The starting design was a nanobody (VHH) seated against a largely helical face of its target, NrdH-redoxin, which it touched with all three CDRs. The structures and binding effects described here came from computation, and none was measured.

Target sequence: MQERQTAAIVMYTTDWCPDCWRAKEIMKAMQVPYTEVNIIHDEEAAEEVIRLNNGYRSVPTIVFPDGTVLTEPNTTTLVHKLQSLQ

Starting nanobody: QVQLVETGGGLVQPGGSLRLSCTASGFTSTISIDYWVRQAPGKGLEWLSGILGSSGETSYARSVKGRFTISRDNAKNTLYLQMNSLQPDDTAVYFCVKEVFDLLTLEWIDYWGQGTQVTVSS

In silico complex, binder last:
Amino acid sequence: MQERQTAAIVMYTTDWCPDCWRAKEIMKAMQVPYTEVNIIHDEEAAEEVIRLNNGYRSVPTIVFPDGTVLTEPNTTTLVHKLQSLQ
Amino acid sequence: QVQLVETGGGLVQPGGSLRLSCTASGFTSTISIDYWVRQAPGKGLEWLSGILGSSGETSYARSVKGRFTISRDNAKNTLYLQMNSLQPDDTAVYFCVKEVFDLLTLEWIDYWGQGTQVTVSS
């Protein structure tokens, strides 16, 4: 069986991250697909987050197909961005 | 009226178990995060475990992982916390919290139960 192509939106998270939980709940409630990458045990992903955030391990970090990166967005910012993809 | 009602607290010996329940009523939004927090005497709030409203995904604080289990019965609008291997430092008031996303204001709003006392003592 051929594996489905992953969603174009990537969200970097950790195990204990209340802001990540809010972001995930919003994405799922709006039925916007994304790929979650937990960085706790993924050194390459953690290095990518550090690169995207000028040296900080900030989560959630959400990478959009248009090149936009949202780091620790408040819910209003996230909802507006997701709506713009319509 | 929105309401959260906690039950299941009480006195238990070290090593014992308790199951807390939190029944929700009056909520219309399904965009929510349910979680448990506790407050020990003289201390601040400690988050313990949460469950996402849309996916059912769960998470746990390191201090309780492996001993506590969060679950939810959507048909009964009831959130549970199964607490095993209780020790004296688990003594606290336990609160259920429902954080609900308000579609009109685009804000998260917290609703809290009144708390239930758990005392672990010989």

Residues are numbered sequentially along each chain, not by an antibody scheme. The binder's Ile33, Trp47, Leu52 and Ser59 gathered around target Trp21, while its Ser32, Gly53 and Ser54 hydrogen-bonded to target Glu25. Binder Glu57 and Glu99 formed salt bridges with target Lys24 and Arg22, respectively. From CDR3, Phe101 and Trp108 reached target Ile26 and Thr75. This design served as the first baseline.

The first mutant, F101L, replaced the CDR3 phenylalanine that lay against target Ile26 and Thr75. It ranked higher and became the baseline. Leu101 stayed in contact with Thr75, and binder Leu106 now reached target Val79, although binder Glu99 fitted less closely against target Arg22. The smaller, still hydrophobic side chain may have let the loop settle better against the target's helices.

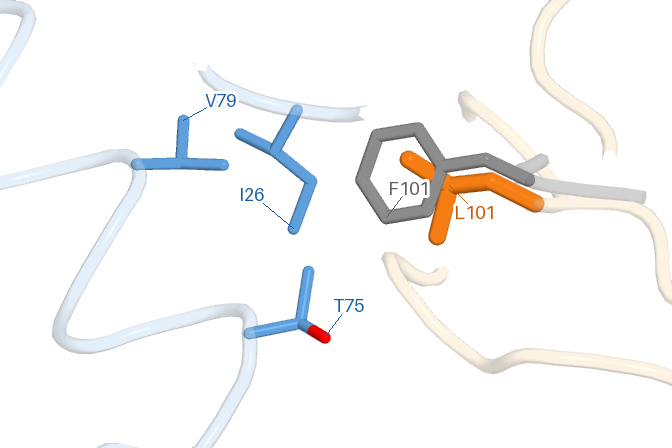
F101L near target Ile26, Thr75 and Val79, with the old side chain in gray, the new one in orange and target residues in blue. Dashes in these pictures mark polar contacts in a single prediction; some don't hold up in repeat predictions, and the text doesn't count them.

T30D put a negative charge in CDR1, where the threonine only grazed target Glu25. Computed binding was essentially unchanged, and the baseline stood. Asp30 remained just as marginal to the interface, probably too far out for its charge to matter.

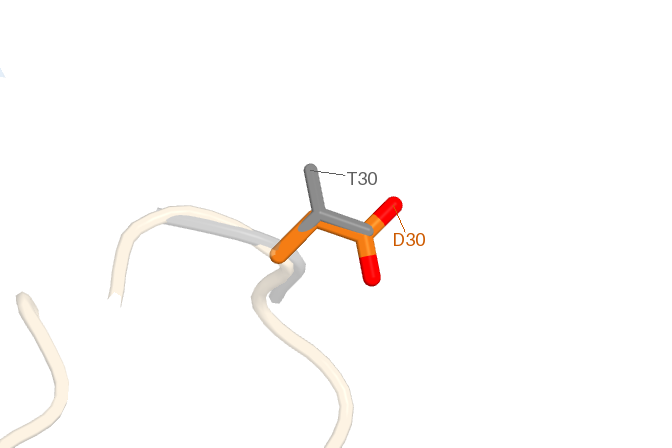
T30D, with no target residue near enough to be drawn.

In CDR2, L52W enlarged a leucine that rested against target Trp21 and Lys24. The result was a large predicted loss, so leucine stayed. Trp52 touched both residues and target Glu25, and hydrogen-bonded to the Trp21 backbone. Around it, however, binder Ser32 lost its bond to Glu25, binder Ser59 left Trp21, and binder Glu57 switched its salt bridge from target Lys24 to Lys28. The bulky ring seemed to have shifted the interface, at a cost that a new bond between binder Arg62 and target His41 did not repay.

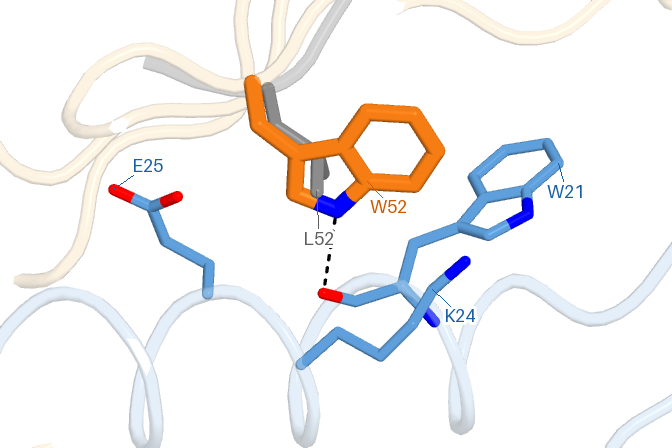
L52W beside target Trp21, Lys24 and Glu25.

S32L changed a CDR1 serine whose backbone hydrogen-bonded to target Glu25. The calculation had no clear preference, and serine was retained. Leu32 made the same bond, as was reasonable for an interaction that did not use the side chain.

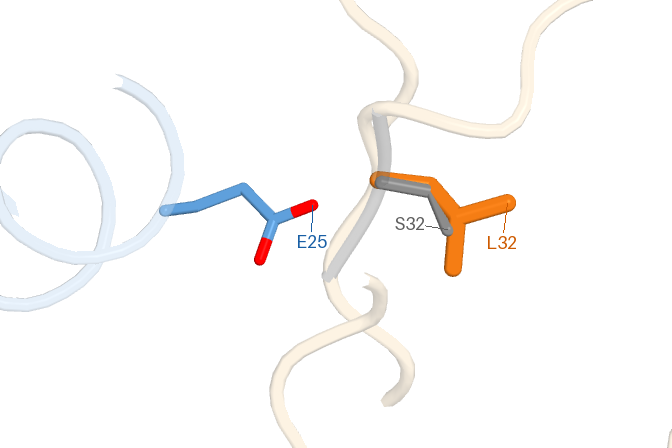
S32L and target Glu25.

W108Y exchanged one aromatic residue for another in CDR3, where the tryptophan lay across target Arg22, Glu25 and Ile26 and hydrogen-bonded to Thr75. Computed binding went down sharply, and the mutation was dropped. Tyr108 still touched Arg22 and Ile26 and bonded to the Arg22 backbone, but it gave up Glu25 and Thr75. The indole's breadth and the placement of its NH probably allowed it to span a patch that tyrosine could not.

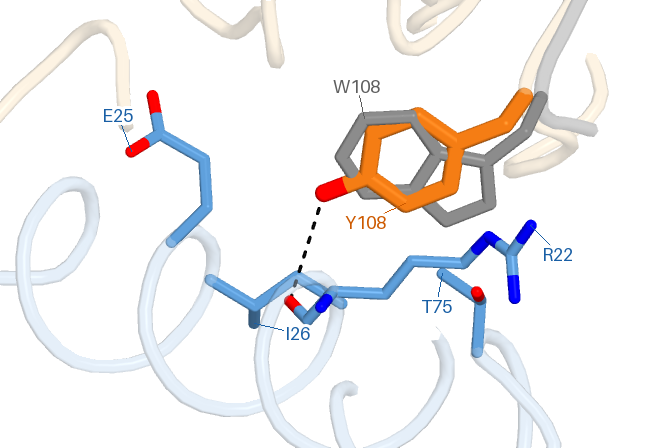
W108Y among target Arg22, Glu25, Ile26 and Thr75.

Y35G removed a CDR1 side chain that made only glancing contact with target Pro18. The mutant ranked about level with the baseline and was not adopted. Gly35 had no persistent target contact, while binder Ala61 gained one with target Trp16. The tyrosine apparently contributed little in this setting, or the new contact offset its removal.

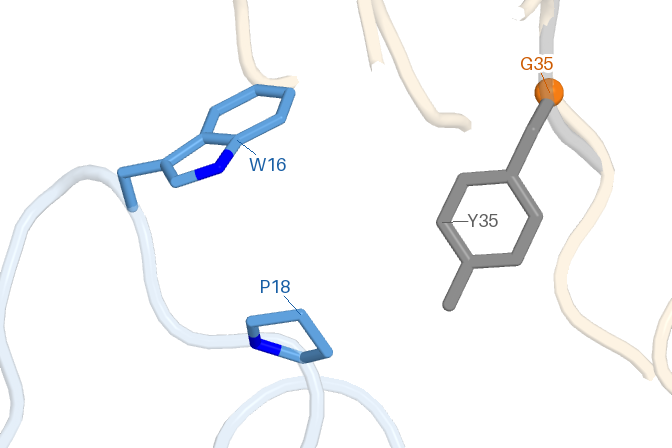
Y35G near target Trp16 and Pro18.

I31L moved the branch point of a CDR1 side chain that touched target Glu25 and Ala29. This was predicted to weaken binding, and isoleucine was kept. Leu31 reached Ala29 but no longer Glu25. Since the two residues are alike in size and hydrophobicity, shape was the likely difference.

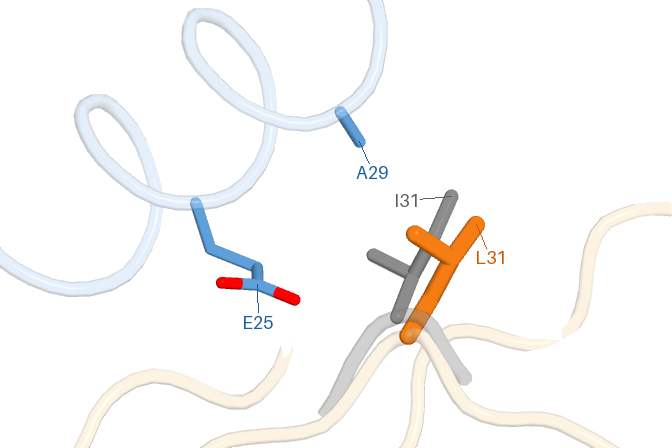
I31L beside target Glu25 and Ala29.

S55E introduced a carboxylate at a CDR2 serine lying against target Lys28. The mutant ranked lower and was set aside. Glu55 did form a salt bridge with Lys28, but the backbone bond from binder Ser32 to target Glu25 disappeared. An exposed ion pair often gains little over the same charges in water, and this one may not have made up for the disturbance nearby.

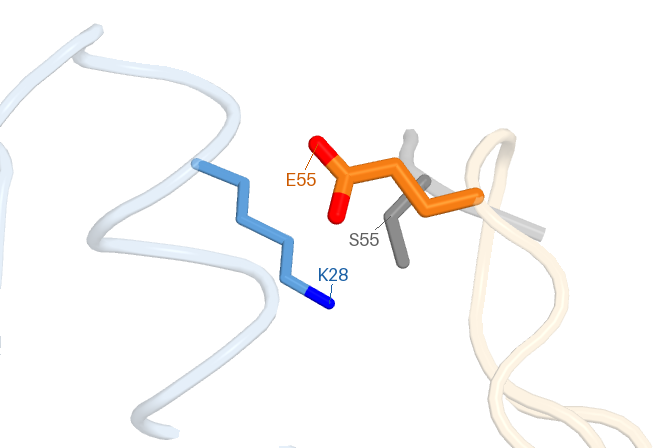
S55E and target Lys28.

S32V tried a beta-branched residue in place of the serine that bonded to target Glu25 through its backbone. Predicted binding held steady, and the baseline did not change. Val32 preserved the bond, although binder Ser59 slipped off target Trp21. Together with S32L, this suggested that the main chain mattered more here than the side chain.

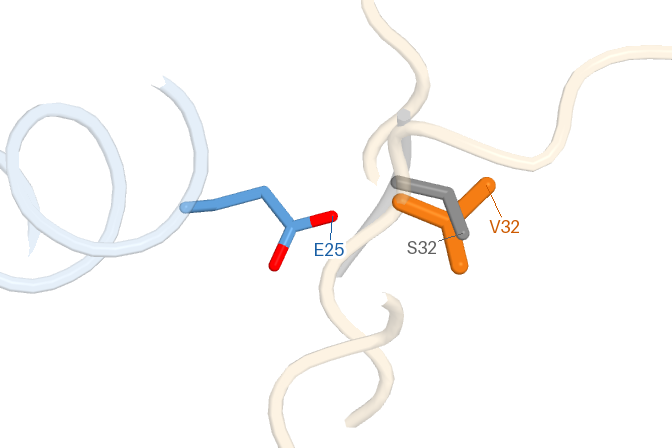
S32V next to target Glu25.

Y35W placed a larger ring where the binder's tyrosine just brushed target Pro18. It was disfavored by the calculation and went no further. Trp35 pressed against target Trp16 and Pro18, and binder Glu99 moved closer against target Arg22. In exchange, binder Trp47 lost Trp16, binder Gly53 lost its bond to target Glu25, and binder Ser55 left target Lys28. With glycine tolerated at this position, the likely problem was extra bulk displacing other contacts.

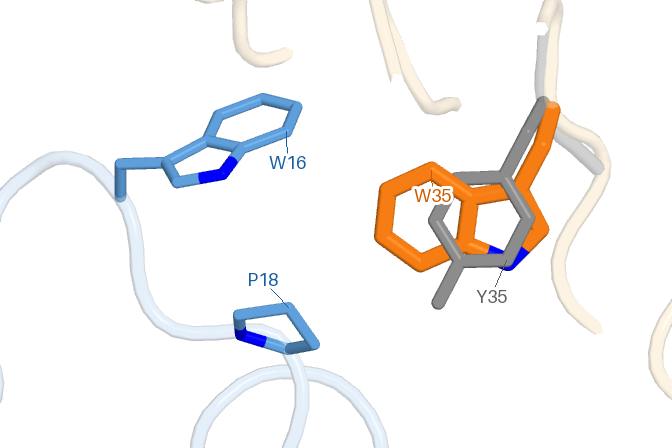
Y35W with target Trp16 and Pro18.

S54D altered a CDR2 serine that hydrogen-bonded to target Glu25 through both backbone and side chain and also touched target Lys28. Computed binding went down, so serine remained. Asp54 made no lasting contact with the target, and binder Ile31 and Ser32 both lost their hold on Glu25, although binder Ser55 gained a bond to Lys28. Replacing a hydroxyl donor with a negative charge probably repelled the glutamate.

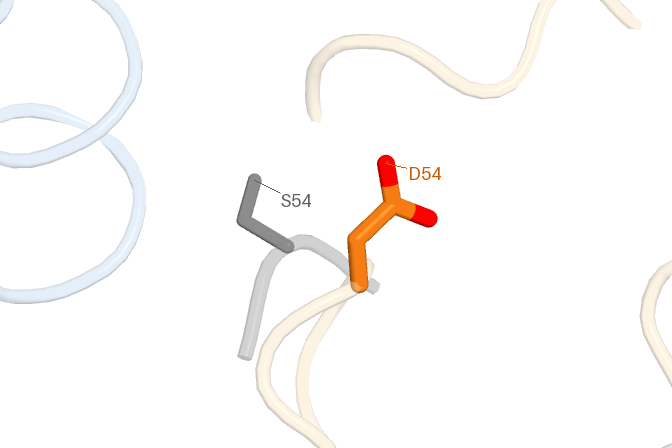
S54D, with the old binder laid onto the new pose and no target residue near enough to be drawn.

G50M added a side chain to a CDR2 glycine that scarcely reached target Trp21. It brought a large predicted gain, and the baseline now carried F101L and G50M. Met50 lay against Trp21 and binder Glu99 regained its close fit to target Arg22, while binder Trp47 lost contact with target Trp16. The flexible, nonpolar methionine most likely filled a gap beside the Trp21 ring and buried more of it.

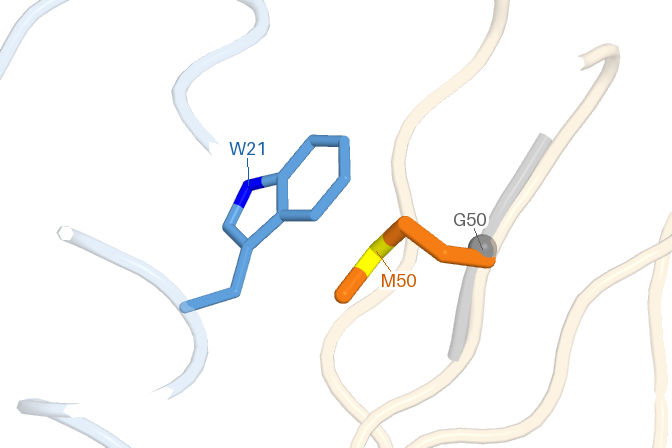
G50M beside target Trp21.

W108Q substituted a polar amide for the indole that covered target Arg22, Glu25 and Ile26 and bonded to Thr75. The mutant ranked far below the new baseline and was discarded. Gln108 touched and hydrogen-bonded to Arg22 alone. Binder Ser32 also lost its bond to Glu25, while binder Ser59 gained one to the backbone of target Asp15. As with tyrosine, a bond to Arg22 seemed a poor substitute for the tryptophan's broad coverage.

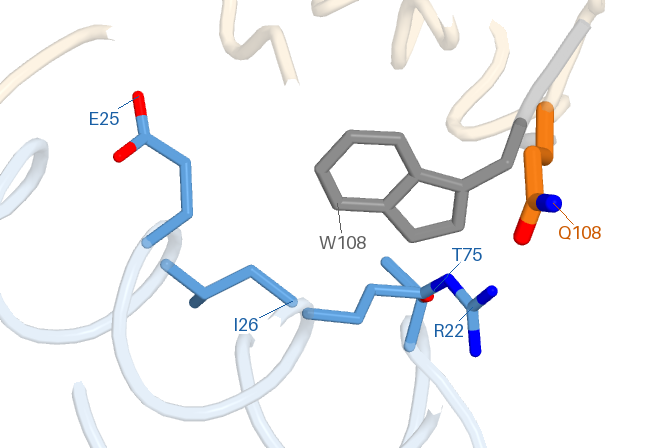
W108Q among target Arg22, Glu25, Ile26 and Thr75.

L52K brought a positive charge to the CDR2 position where leucine touched target Trp21. The calculation strongly disfavored it, and it was not kept. The mutant could not be placed reliably on the target, so its contacts offered no explanation. Burying a charge beside Trp21, close to target Lys24, was one plausible cost.

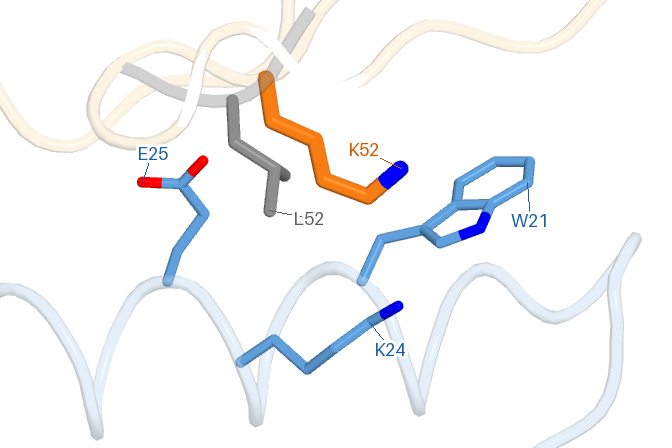
L52K with target Trp21, Lys24 and Glu25.

E99W replaced the CDR3 glutamate that lay along target Arg22 and formed a salt bridge with it. The mutation was predicted to weaken binding greatly, and glutamate stayed. Trp99 touched target Pro18 and Arg22 but could not pair with the arginine's charge. Binder Tyr35 and Ser59 also lost the contacts they had in this baseline with target Trp21 and Trp16, respectively. Both the missing charge and the added bulk may have contributed.

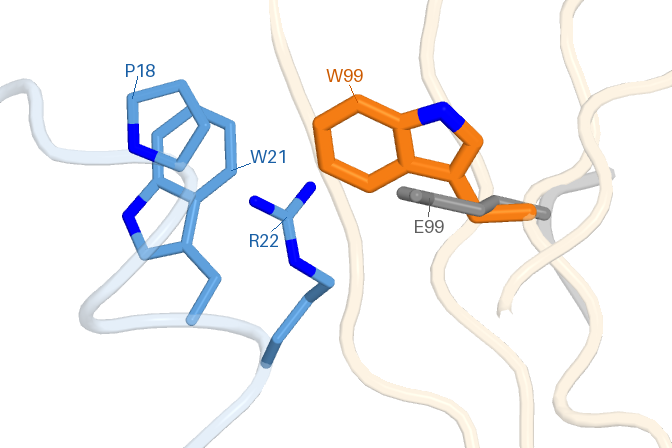
E99W near target Pro18, Trp21 and Arg22.

L52P put a compact, rigid ring in place of the leucine next to target Trp21. There was no clear predicted gain or loss, and the baseline was retained. Pro52 touched target Glu25 instead, while binder Ile31 and Ser32 lost their contacts with Glu25 and binder Ser55 left target Lys28. The contacts did not explain why these losses cost so little. Across its variants, position 52 appeared to accept modest nonpolar residues but not great bulk or a positive charge.

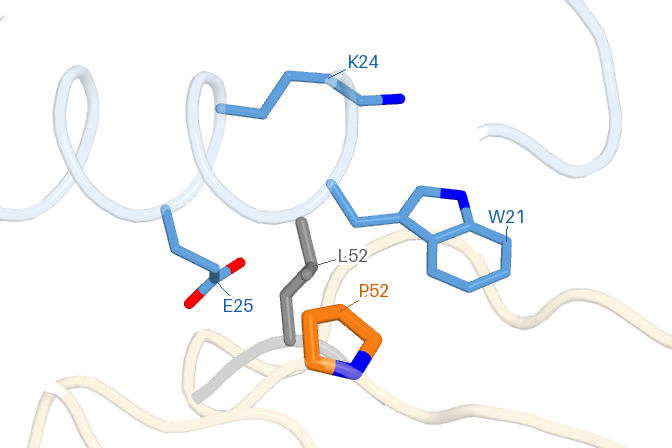
L52P beside target Trp21, Lys24 and Glu25.

G53R gave a long, basic side chain to the CDR2 glycine whose backbone bonded to target Glu25. Computed binding went up, and the mutation joined F101L and G50M in the baseline. Arg53 kept the backbone bond and made no new contact, which left the cause uncertain. It might have offered longer-range attraction to Glu25, or replacing glycine might have made the loop less flexible.

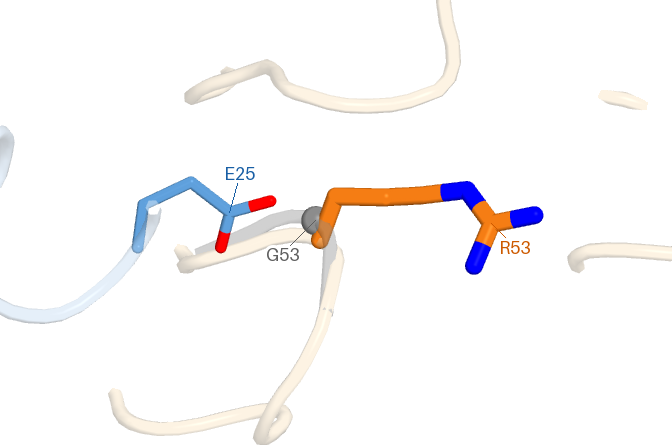
G53R and target Glu25.

I31Y set an aromatic ring where the CDR1 isoleucine met target Glu25 and Ala29. It ranked far lower and was not carried forward. Tyr31 kept both contacts, but binder Tyr35, Ser55 and Leu101 came away from target Trp21, Lys28 and Thr75, respectively. Binder Trp47 and Met50 instead reached target Trp16, and Met50 also met target Cys17. The ring may have tilted the nanobody, which, along with I31L, pointed to a site sensitive to shape.

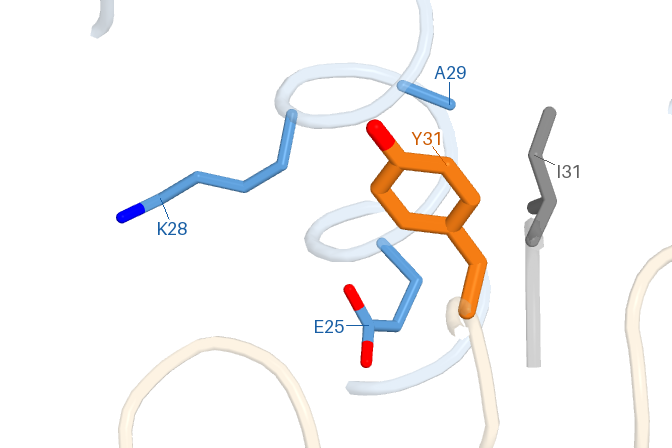
I31Y near target Glu25, Lys28 and Ala29.

The best design overall carried F101L, G50M and G53R. It ranked far higher than the starting nanobody, and its interface was predicted with confidence.

Final nanobody: QVQLVETGGGLVQPGGSLRLSCTASGFTSTISIDYWVRQAPGKGLEWLSMILRSSGETSYARSVKGRFTISRDNAKNTLYLQMNSLQPDDTAVYFCVKEVLDLLTLEWIDYWGQGTQVTVSS

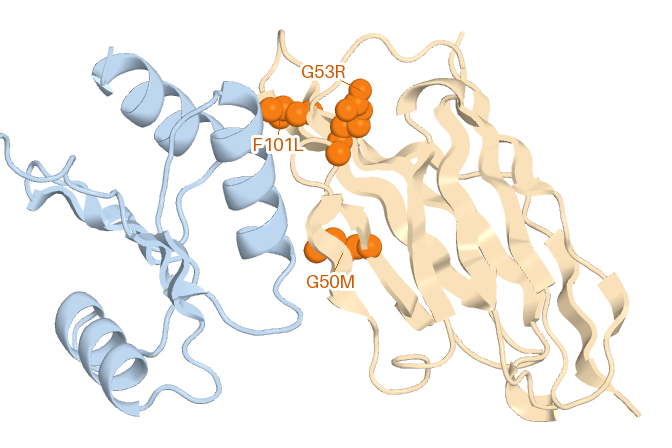
The whole final complex, with the target in pale blue, the binder in pale orange and the side chains that differ from the start as orange spheres.

Taken together, the predictions favored a binder that enclosed target Trp21 in well-fitting, mostly nonpolar side chains and offered hydrogen bonds to target Glu25. Around Trp21, this meant methionine at binder position 50 and a modest nonpolar residue at 52, supported by Ile33, Tyr35 and Ser59. Around Glu25, it meant the backbones of binder residues 32, 53 and 54, a serine hydroxyl at 54 and the shape of isoleucine at 31. Arginine was preferred to glycine at 53. In CDR3, the calculation favored Glu99 opposite target Arg22, Trp108 stretching from that arginine to target Thr75, and leucine over phenylalanine at 101, with Leu106 reaching target Thr76 and Val79.

Binder positions 30 and 32 tolerated the substitutions tried. The changes to avoid, by these predictions, were larger aromatic rings at 31, 35, 52 and 99, lysine at 52, acidic residues at 54 and 55, and smaller replacements for Trp108. Several disfavored mutants gained a hydrogen bond or salt bridge while losing contacts around target Trp21 or Glu25, so a new interaction was best judged together with its effect on the rest of the interface.